A methionine on one of the target's helices lay under framework, CDR2 and CDR3 residues of the starting nanobody all at once. The target was a restriction endonuclease from Pseudomonas, possibly a single domain of it. All structures and binding effects here were predicted from modelled interfaces; none was measured.

Target sequence: MPSSVARARAYAFYRQEGRCYYCDYPMYVTSPRKYAQLYGCSRQQALQMQCTAEHLVAKCEGGSNRPSNIAAACKVCNVRRHQGKVALPPQAYRELVQSKVMEGRWHPFRLAGSVVQP

Starting nanobody, numbered sequentially along the chain: QVQLVESGGGLVQAGGSLRLSCAASRRTLSGGIVAWFRQAPGKEREFVAKISWSGGFTTYGDSVKGRFTISRDKGKNTVYLQMDSLKPEDTAVYYCAAGRFGGPAYLPESYDYWGQGTQVTVSS

In silico complex, binder last:
């Protein structure tokens, strides 16, 4: 059976319509190859967009594995939030990420076809 | 392909309000970003506001912050621009644009689809 964290991430992915909690880019769960084909990016770029479980309150700060504390975030956003000594609170980090996305300085690539979906 | 159709423009007195609509046709908006730009005669297109379709993240140009509000209704496949406290310098043709993720959202070249525009005239 999948872990409680994996189930919470899957539920978050569904609620978020497959979009990253922070940057709002589409993510993949299982196939970076299909992602690259759908969005017209390289396999290397697609690998950055893997859906991960994001603890809104970090486990080391007492955060739970319950669905209320788990968001779906792309690998880049999850990793970058936790690289420093202290992670920004989720809302502050969303604002930071969105300011960088607005400037085109968060992900080094653009995704084709992201406006039109089946 | 997406076709964008703006509506809601018109003549209004300074201090008044208008609500612009941008309806997508042929296909559903399901991802990416939608923005409003405006262009006054003899000027370049100016970024007004942006909303991300799924997450609803908004950003505003400095000249309109606090007066304009961008929103979307997923059920109607429509983006809105509520314009309050209008000034004569807000007079312009307003364009709706839709684009993919990536690239600076304030630049027109970041957008793949454009509407025909709707005229907003603010008289003193």
């Amino acid at each position: 059976m999948p872990s409680s964290v994996a189930r919470a991430r899957a539920y978050a992915f569904y609620r978020q319509e497959g979009r990253c909690y922070y940057c709002d880019y589409p993510m993949y769960v299982t196939s970076p190859r299909k992602y690259a084909q759908l969005y017209g990016c390289s396999r290397q770029q697609a690998l950055q967009m893997q859906c991960t479980a994001e603890h809104l309150v970090a486990k080391c700060e007492g955060g739970s594995n319950r669905p209320s504390n788990i968001a779906a975030a792309c690998k880049v956003c999850n990793v970058r939030r936790h690289q420093g000594k202290v992670a920004l609170p989720p809302q502050a980090y969303r604002e930071l990420v969105q300011s960088k996305v607005m400037e085109g300085r968060w992900h080094p690539f653009r995704l084709a076809g992201s406006v039109v979906q089946p | 392909q997406v076709q964008l159709v703006e509506s809601g423009g018109g003549l209004v007195q300074a201090g008044g309000s208008l609500r612009l609509s941008c309806a997508a046709s042929r296909r559903t908006l399901s991802g990416g970003i939608v923005a409003w730009f405006r262009q006054a005669p003899g000027k370049e297109r100016e970024f007004v506001a942006k909303i991300s379709w799924s997450g609803g993240f908004t950003t505003y140009g400095d000249s309109v912050k606090g007066r304009f509000t961008i929103s979307r209704d997923k059920g109607k496949n429509t983006v809105y621009l509520q314009m309050d406290s209008l000034k004569p310098e807000d007079t312009a043709v307003y364009y709706c644009a839709a684009g993919r993720f990536g690239g600076p959202a304030y630049l027109p070249e970041s957008y793949d689809y454009w509407g025909q525009g709707t005229q907003v005239t603010v008289s003193s």

The methionine was the target's Met102. The site also included the target's loop from Glu17 to Tyr25, met largely by CDR2 and CDR3, and a loop around Leu111 and Val116, met by CDR3 and CDR1. Each mutant was compared with the parent, the best design up to that point.

Y106H changed a CDR3 tyrosine that rested against the target's Met102 and Glu103. The mutant was flagged as probably indistinguishable from the parent and was not kept. Histidine only grazed Met102, which suggested that the tyrosine's full contact was dispensable.

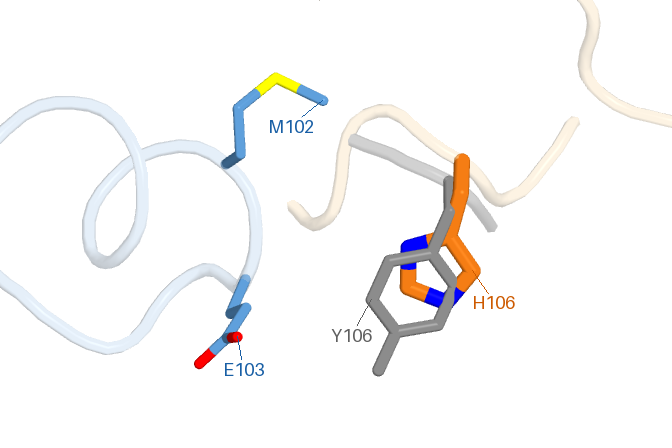
Y106H beside the target's Met102 and Glu103, with the old side chain gray, the new one orange and target residues blue. Here and below, any dashes link polar atoms that lie close in one sampled model; the text counts only contacts that most of the models share.

G102W replaced a CDR3 glycine whose backbone hydrogen-bonded to the target's Tyr25. With tryptophan introduced, binding was predicted to weaken, and the swap was dropped. The mutant could not be placed confidently on the target. A backbone lying so close to Tyr25 may have left no room for a large ring.

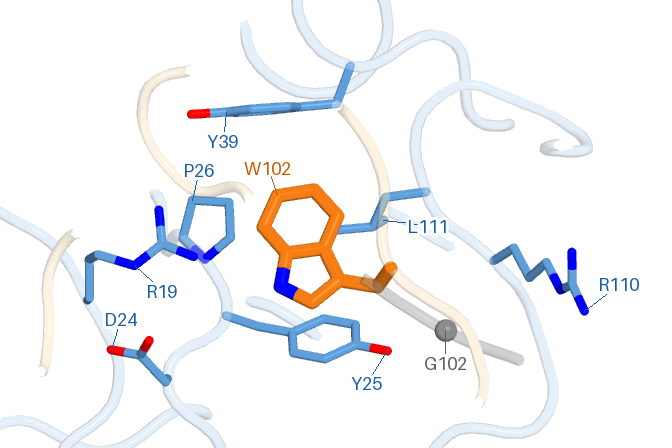
G102W with the target's Arg19, Asp24, Tyr25 and Leu111.

S54E and E109D came together. In CDR2, Ser54 lay against the target's Arg19, while Glu109 in CDR3 brushed the target's Arg110. According to the prediction, the pair made the binder no better or worse at holding the target, so the parent stayed. The pose moved, Glu54 made a backbone hydrogen bond to the target's Glu17, and Asp109 had no lasting contact. The binder also lost Ser52's hydrogen bond to Asp24 and Lys74's salt bridge to Glu17, so gains and losses may have cancelled.

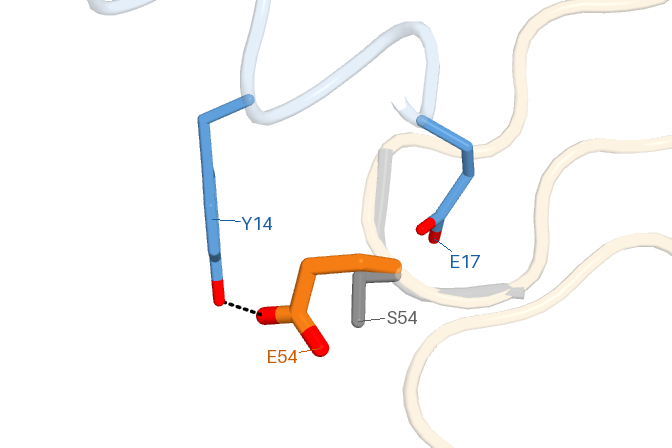
S54E near the target's Tyr14 and Glu17, with the old binder laid onto the new pose.

G55Q added a side chain to a CDR2 glycine whose backbone hydrogen-bonded to the target's Asp24. The swap raised predicted affinity by a large margin, and this mutant became the parent. Gln55 packed against Asp24 and hydrogen-bonded to the target's Asp24, Arg94 and Cys20 backbone, while the binder's Val2 picked up contact with Val116. A neutral amide both donates and accepts hydrogen bonds, which probably suited a spot with acidic, basic and backbone partners.

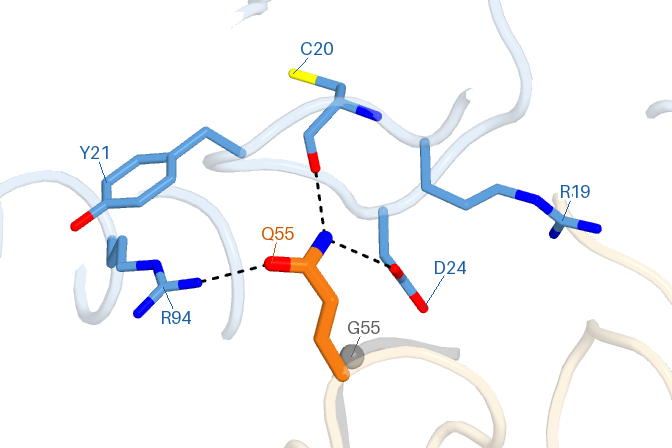
G55Q among the target's Cys20, Asp24 and Arg94.

R100V and G102V were paired in CDR3. Arg100 lay against the target's Ala112, close to the like charge of Arg110, and Gly102 held the backbone bond to Tyr25. Probably, the pair left the binder holding the target far less tightly, and neither swap was kept. In a shifted pose, Val100 met the target's Val115 and Val102 had no stable partner. Some contacts appeared elsewhere, but the binder's Val2 and Arg27 left Val116, and its Ser52 left Asp24. Losing the glycine may have outweighed any relief of charge repulsion, although the swaps' shares could not be separated.

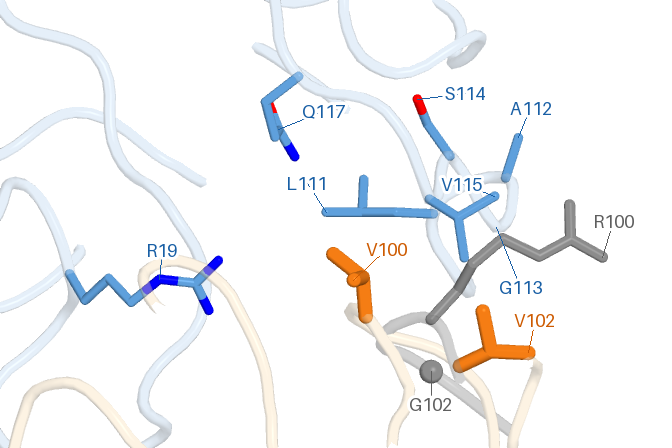
R100V and G102V with the target's Arg19, Leu111, Ala112 and Val115.

Q55H was combined with G102W, altering the glutamine bonded to the target's Cys20, Asp24 and Arg94 and the glycine bonded to Tyr25. Upon these swaps, the complex was predicted to form far less readily, and the parent was retained. No reliable pose emerged. Tryptophan had already been unfavorable alone, so the histidine's own effect remained unknown.

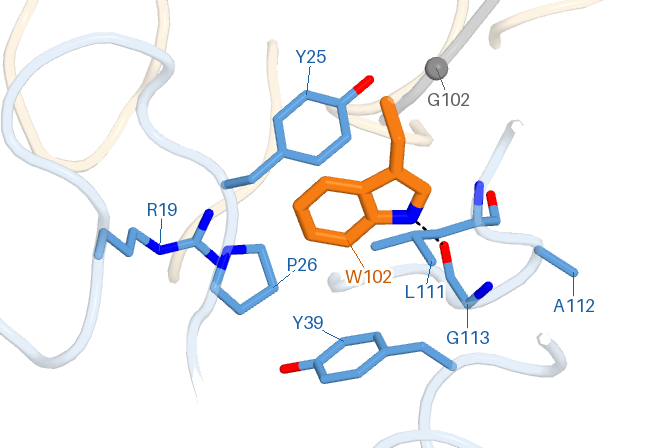
The G102W swap of the double mutant, near the target's Arg19, Tyr25 and Leu111.

F57L altered a CDR2 phenylalanine that lay across the target's Asp24, Arg94 and Gln98. The mutant was flagged as probably looser than the parent and set aside. Leucine still met Arg94 and Gln98 but no longer reached Asp24. The binder's Lys50 and Ser54 gained hydrogen bonds, while its Arg27, Arg100 and Ser110 lost contacts along the target's Arg110 to Val116 stretch. The broad, flat ring seemed to bridge loop and helix better than a branched chain.

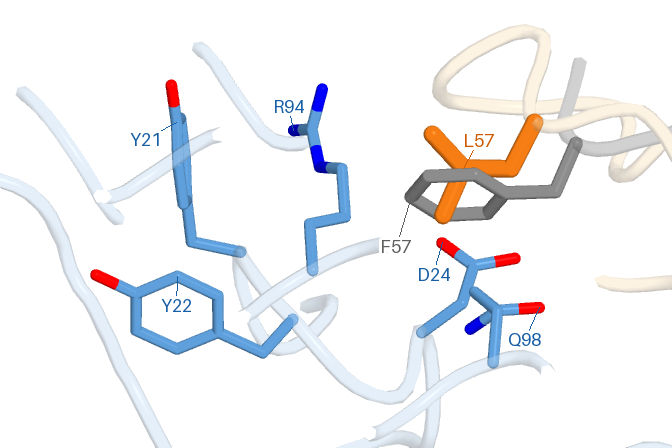
F57L against the target's Asp24, Arg94 and Gln98.

Q55R changed only the CDR2 glutamine that linked the target's Cys20, Asp24 and Arg94. With arginine introduced, binding was expected to weaken greatly, and the glutamine stayed. The model gave no trustworthy pose. Arginine might pair with Asp24, but it is longer, cannot accept hydrogen bonds through its side chain, and would bring positive charge near the target's Arg19 and Arg94. Any of these could have accounted for the loss.

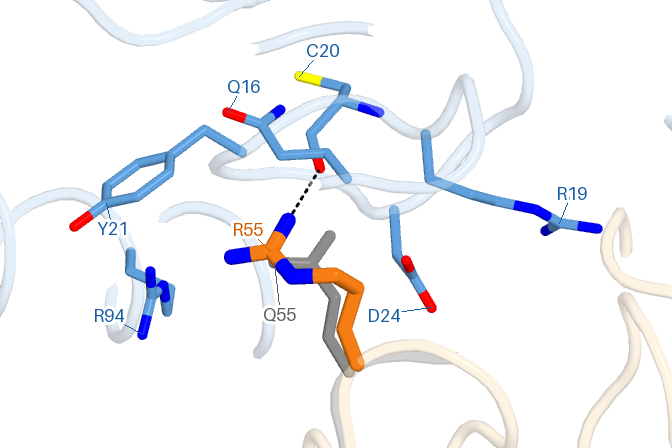
Q55R with the target's Arg19, Cys20, Asp24 and Arg94.

S30T added a methyl group to a CDR1 serine that hydrogen-bonded to the target's Val115 backbone and touched Gln117. According to the prediction, the binder held the target about as well as before, and the swap was not carried forward. Thr30 kept only the bond between backbones. The binder's Gln55 traded its bond to Arg94 for packing on Arg19, and Lys50 gained a bond to Gln98. The serine's side-chain contacts apparently mattered little.

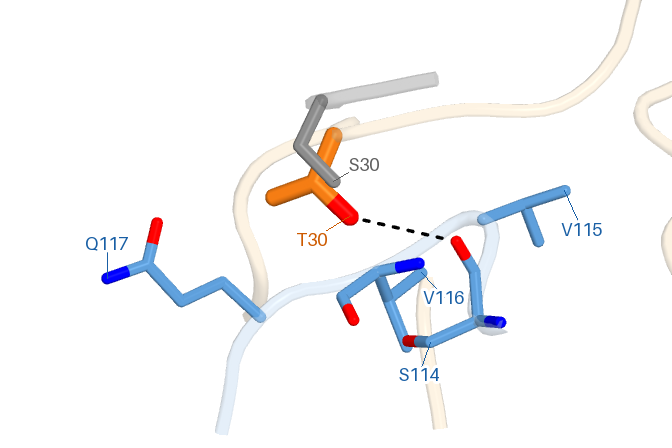
S30T beside the target's Ser114, Val115 and Gln117.

G99Y put a ring on a CDR3 glycine that only skimmed the target's Val115. The swap left predicted affinity essentially unchanged, and the parent stayed. Tyrosine made just glancing contact with the target's Arg110 and Val115. Elsewhere, the binder's Lys50 and Ser54 gained hydrogen bonds and Gln55 stopped packing on Asp24. The position seemed to tolerate bulk without making use of it.

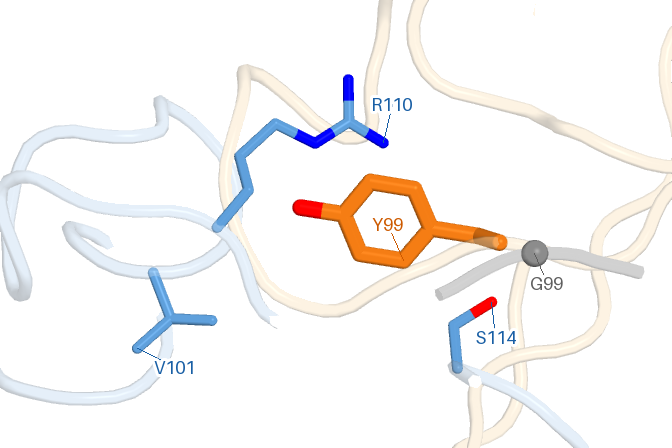
G99Y near the target's Val101, Arg110 and Ser114.

G31L and S54V were made together. Gly31 in CDR1 lightly touched the target's Arg19 and Val115, and Ser54 in CDR2 was by then only brushing Glu17, Arg19 and Asp24. Probably, the pair left the binder holding the target more tightly, and both swaps passed into the new parent. Val54 packed against Glu17 and Arg19, Leu31 found no consistent partner, and the binder's Val2 and Arg27 came off Val116. Valine lying along the carbon stems of those charged side chains was a plausible explanation, but neither swap was tested alone.

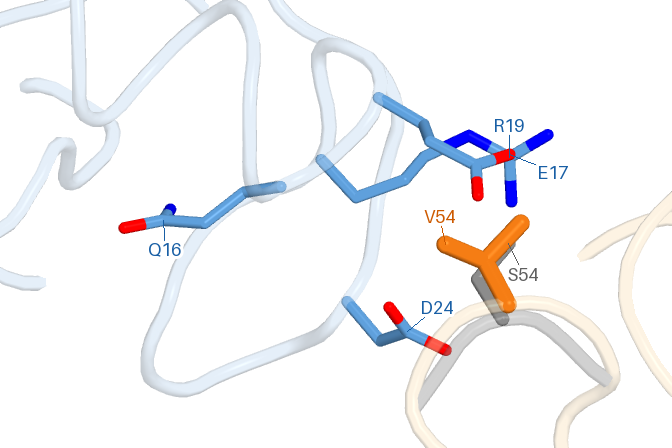
The S54V swap of the double mutant, beside the target's Glu17, Arg19 and Asp24.

Y113N replaced a CDR3 tyrosine in marginal contact with the target's Val116. Upon this swap, the complex was predicted to form about as readily, so it was not kept. Asparagine made no sustained contact, and the binder's Tyr106 regained its packing on Glu103. The tyrosine had presumably contributed little at this edge.

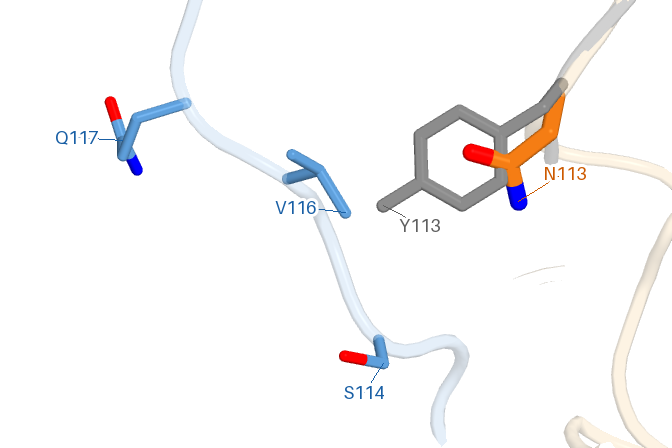
Y113N near the target's Ser114, Val116 and Gln117.

A105P changed a CDR3 alanine that packed on the target's Met102 and hydrogen-bonded with it backbone to backbone. The mutant was flagged as probably looser than the parent and dropped. Proline still touched Met102, but the hydrogen bond was gone. The binder's Phe47 also left Met102, while its Phe101 gained contact with Arg19. Proline has no backbone NH to donate, which likely explained the loss.

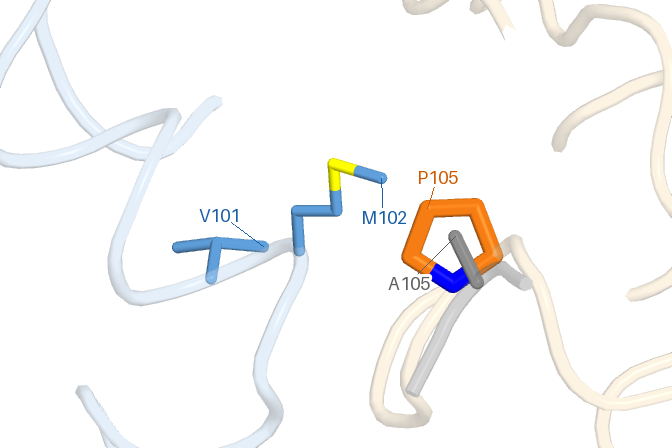
A105P beside the target's Val101 and Met102.

Y106D placed an acid at the CDR3 tyrosine, which in this parent rested on the target's Met102. With aspartate introduced, binding was predicted to weaken, and the tyrosine stayed. Asp106 still packed on Met102, so the contacts alone did not explain the result. Since histidine had been tolerated, a negative charge beside the hydrophobic methionine and the target's Glu103 was a possible cause.

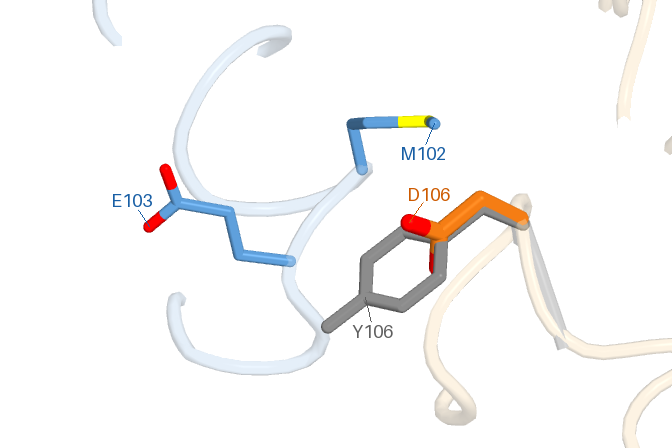
Y106D beside the target's Met102 and Glu103.

A105M lengthened the CDR3 alanine whose side chain and backbone both engaged the target's Met102. According to the prediction, it made the binder better at holding the target, and it was kept. Met105 preserved the backbone bond and packed on the target's Val101 as well as Met102, while the binder's Tyr106 again met Glu103. Unlike proline, the flexible hydrophobic chain kept its NH, and it probably helped by covering more of the helix.

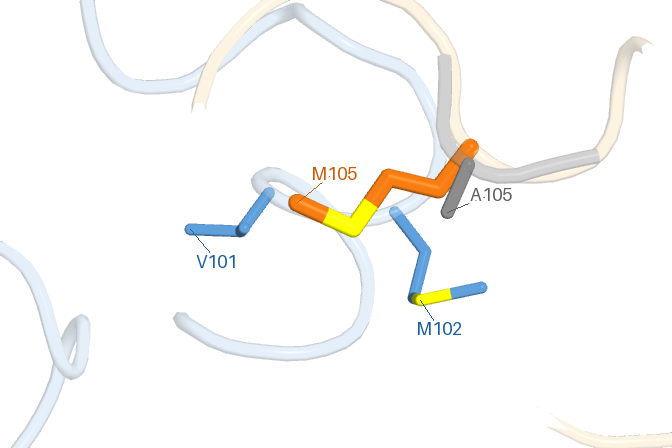
A105M against the target's Val101 and Met102.

The best design overall carried G31L, S54V, G55Q and A105M. It was predicted to bind far better than the starting nanobody, with a confidently modelled interface.

Final sequence: QVQLVESGGGLVQAGGSLRLSCAASRRTLSLGIVAWFRQAPGKEREFVAKISWVQGFTTYGDSVKGRFTISRDKGKNTVYLQMDSLKPEDTAVYYCAAGRFGGPMYLPESYDYWGQGTQVTVSS

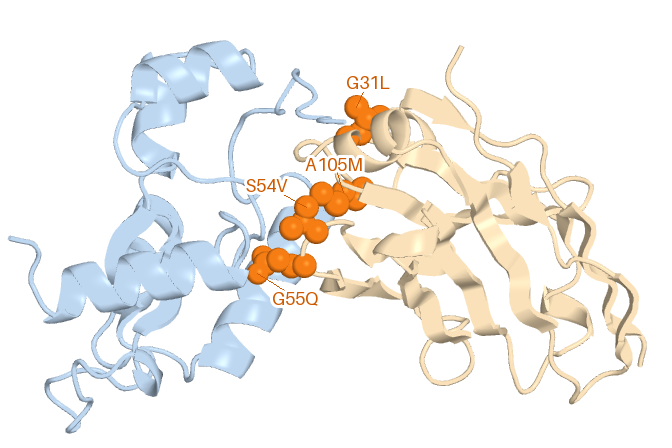
The final complex, with the target pale blue, the binder pale orange and side chains that differ from the start shown as orange spheres.

The predictions favored a binder that gripped both the target's Asp24 loop and its Met102 helix. At the loop, they favored glutamine at binder position 55, which in the final model bonded to Asp24 and the Cys20 backbone, and an aromatic ring at 57 spanning Asp24, Arg94 and Gln98. Valine at 54 suited the target's Glu17 and Arg19, though its evidence was shared with Leu31. In CDR3, the binder's Phe101 lay on Asp24, Tyr25 and Leu111 but was never varied, and glycine was preferred at 102 for the close approach to Tyr25.

At the helix, the predictions favored a longer hydrophobic side chain with a free backbone NH at binder position 105, joining Phe47, Thr59 and Tyr106 around the target's Met102. They disfavored arginine at 55, leucine at 57, added bulk at 102, proline at 105 and aspartate at 106. The swaps tried at binder positions 30, 99 and 113 made little predicted difference.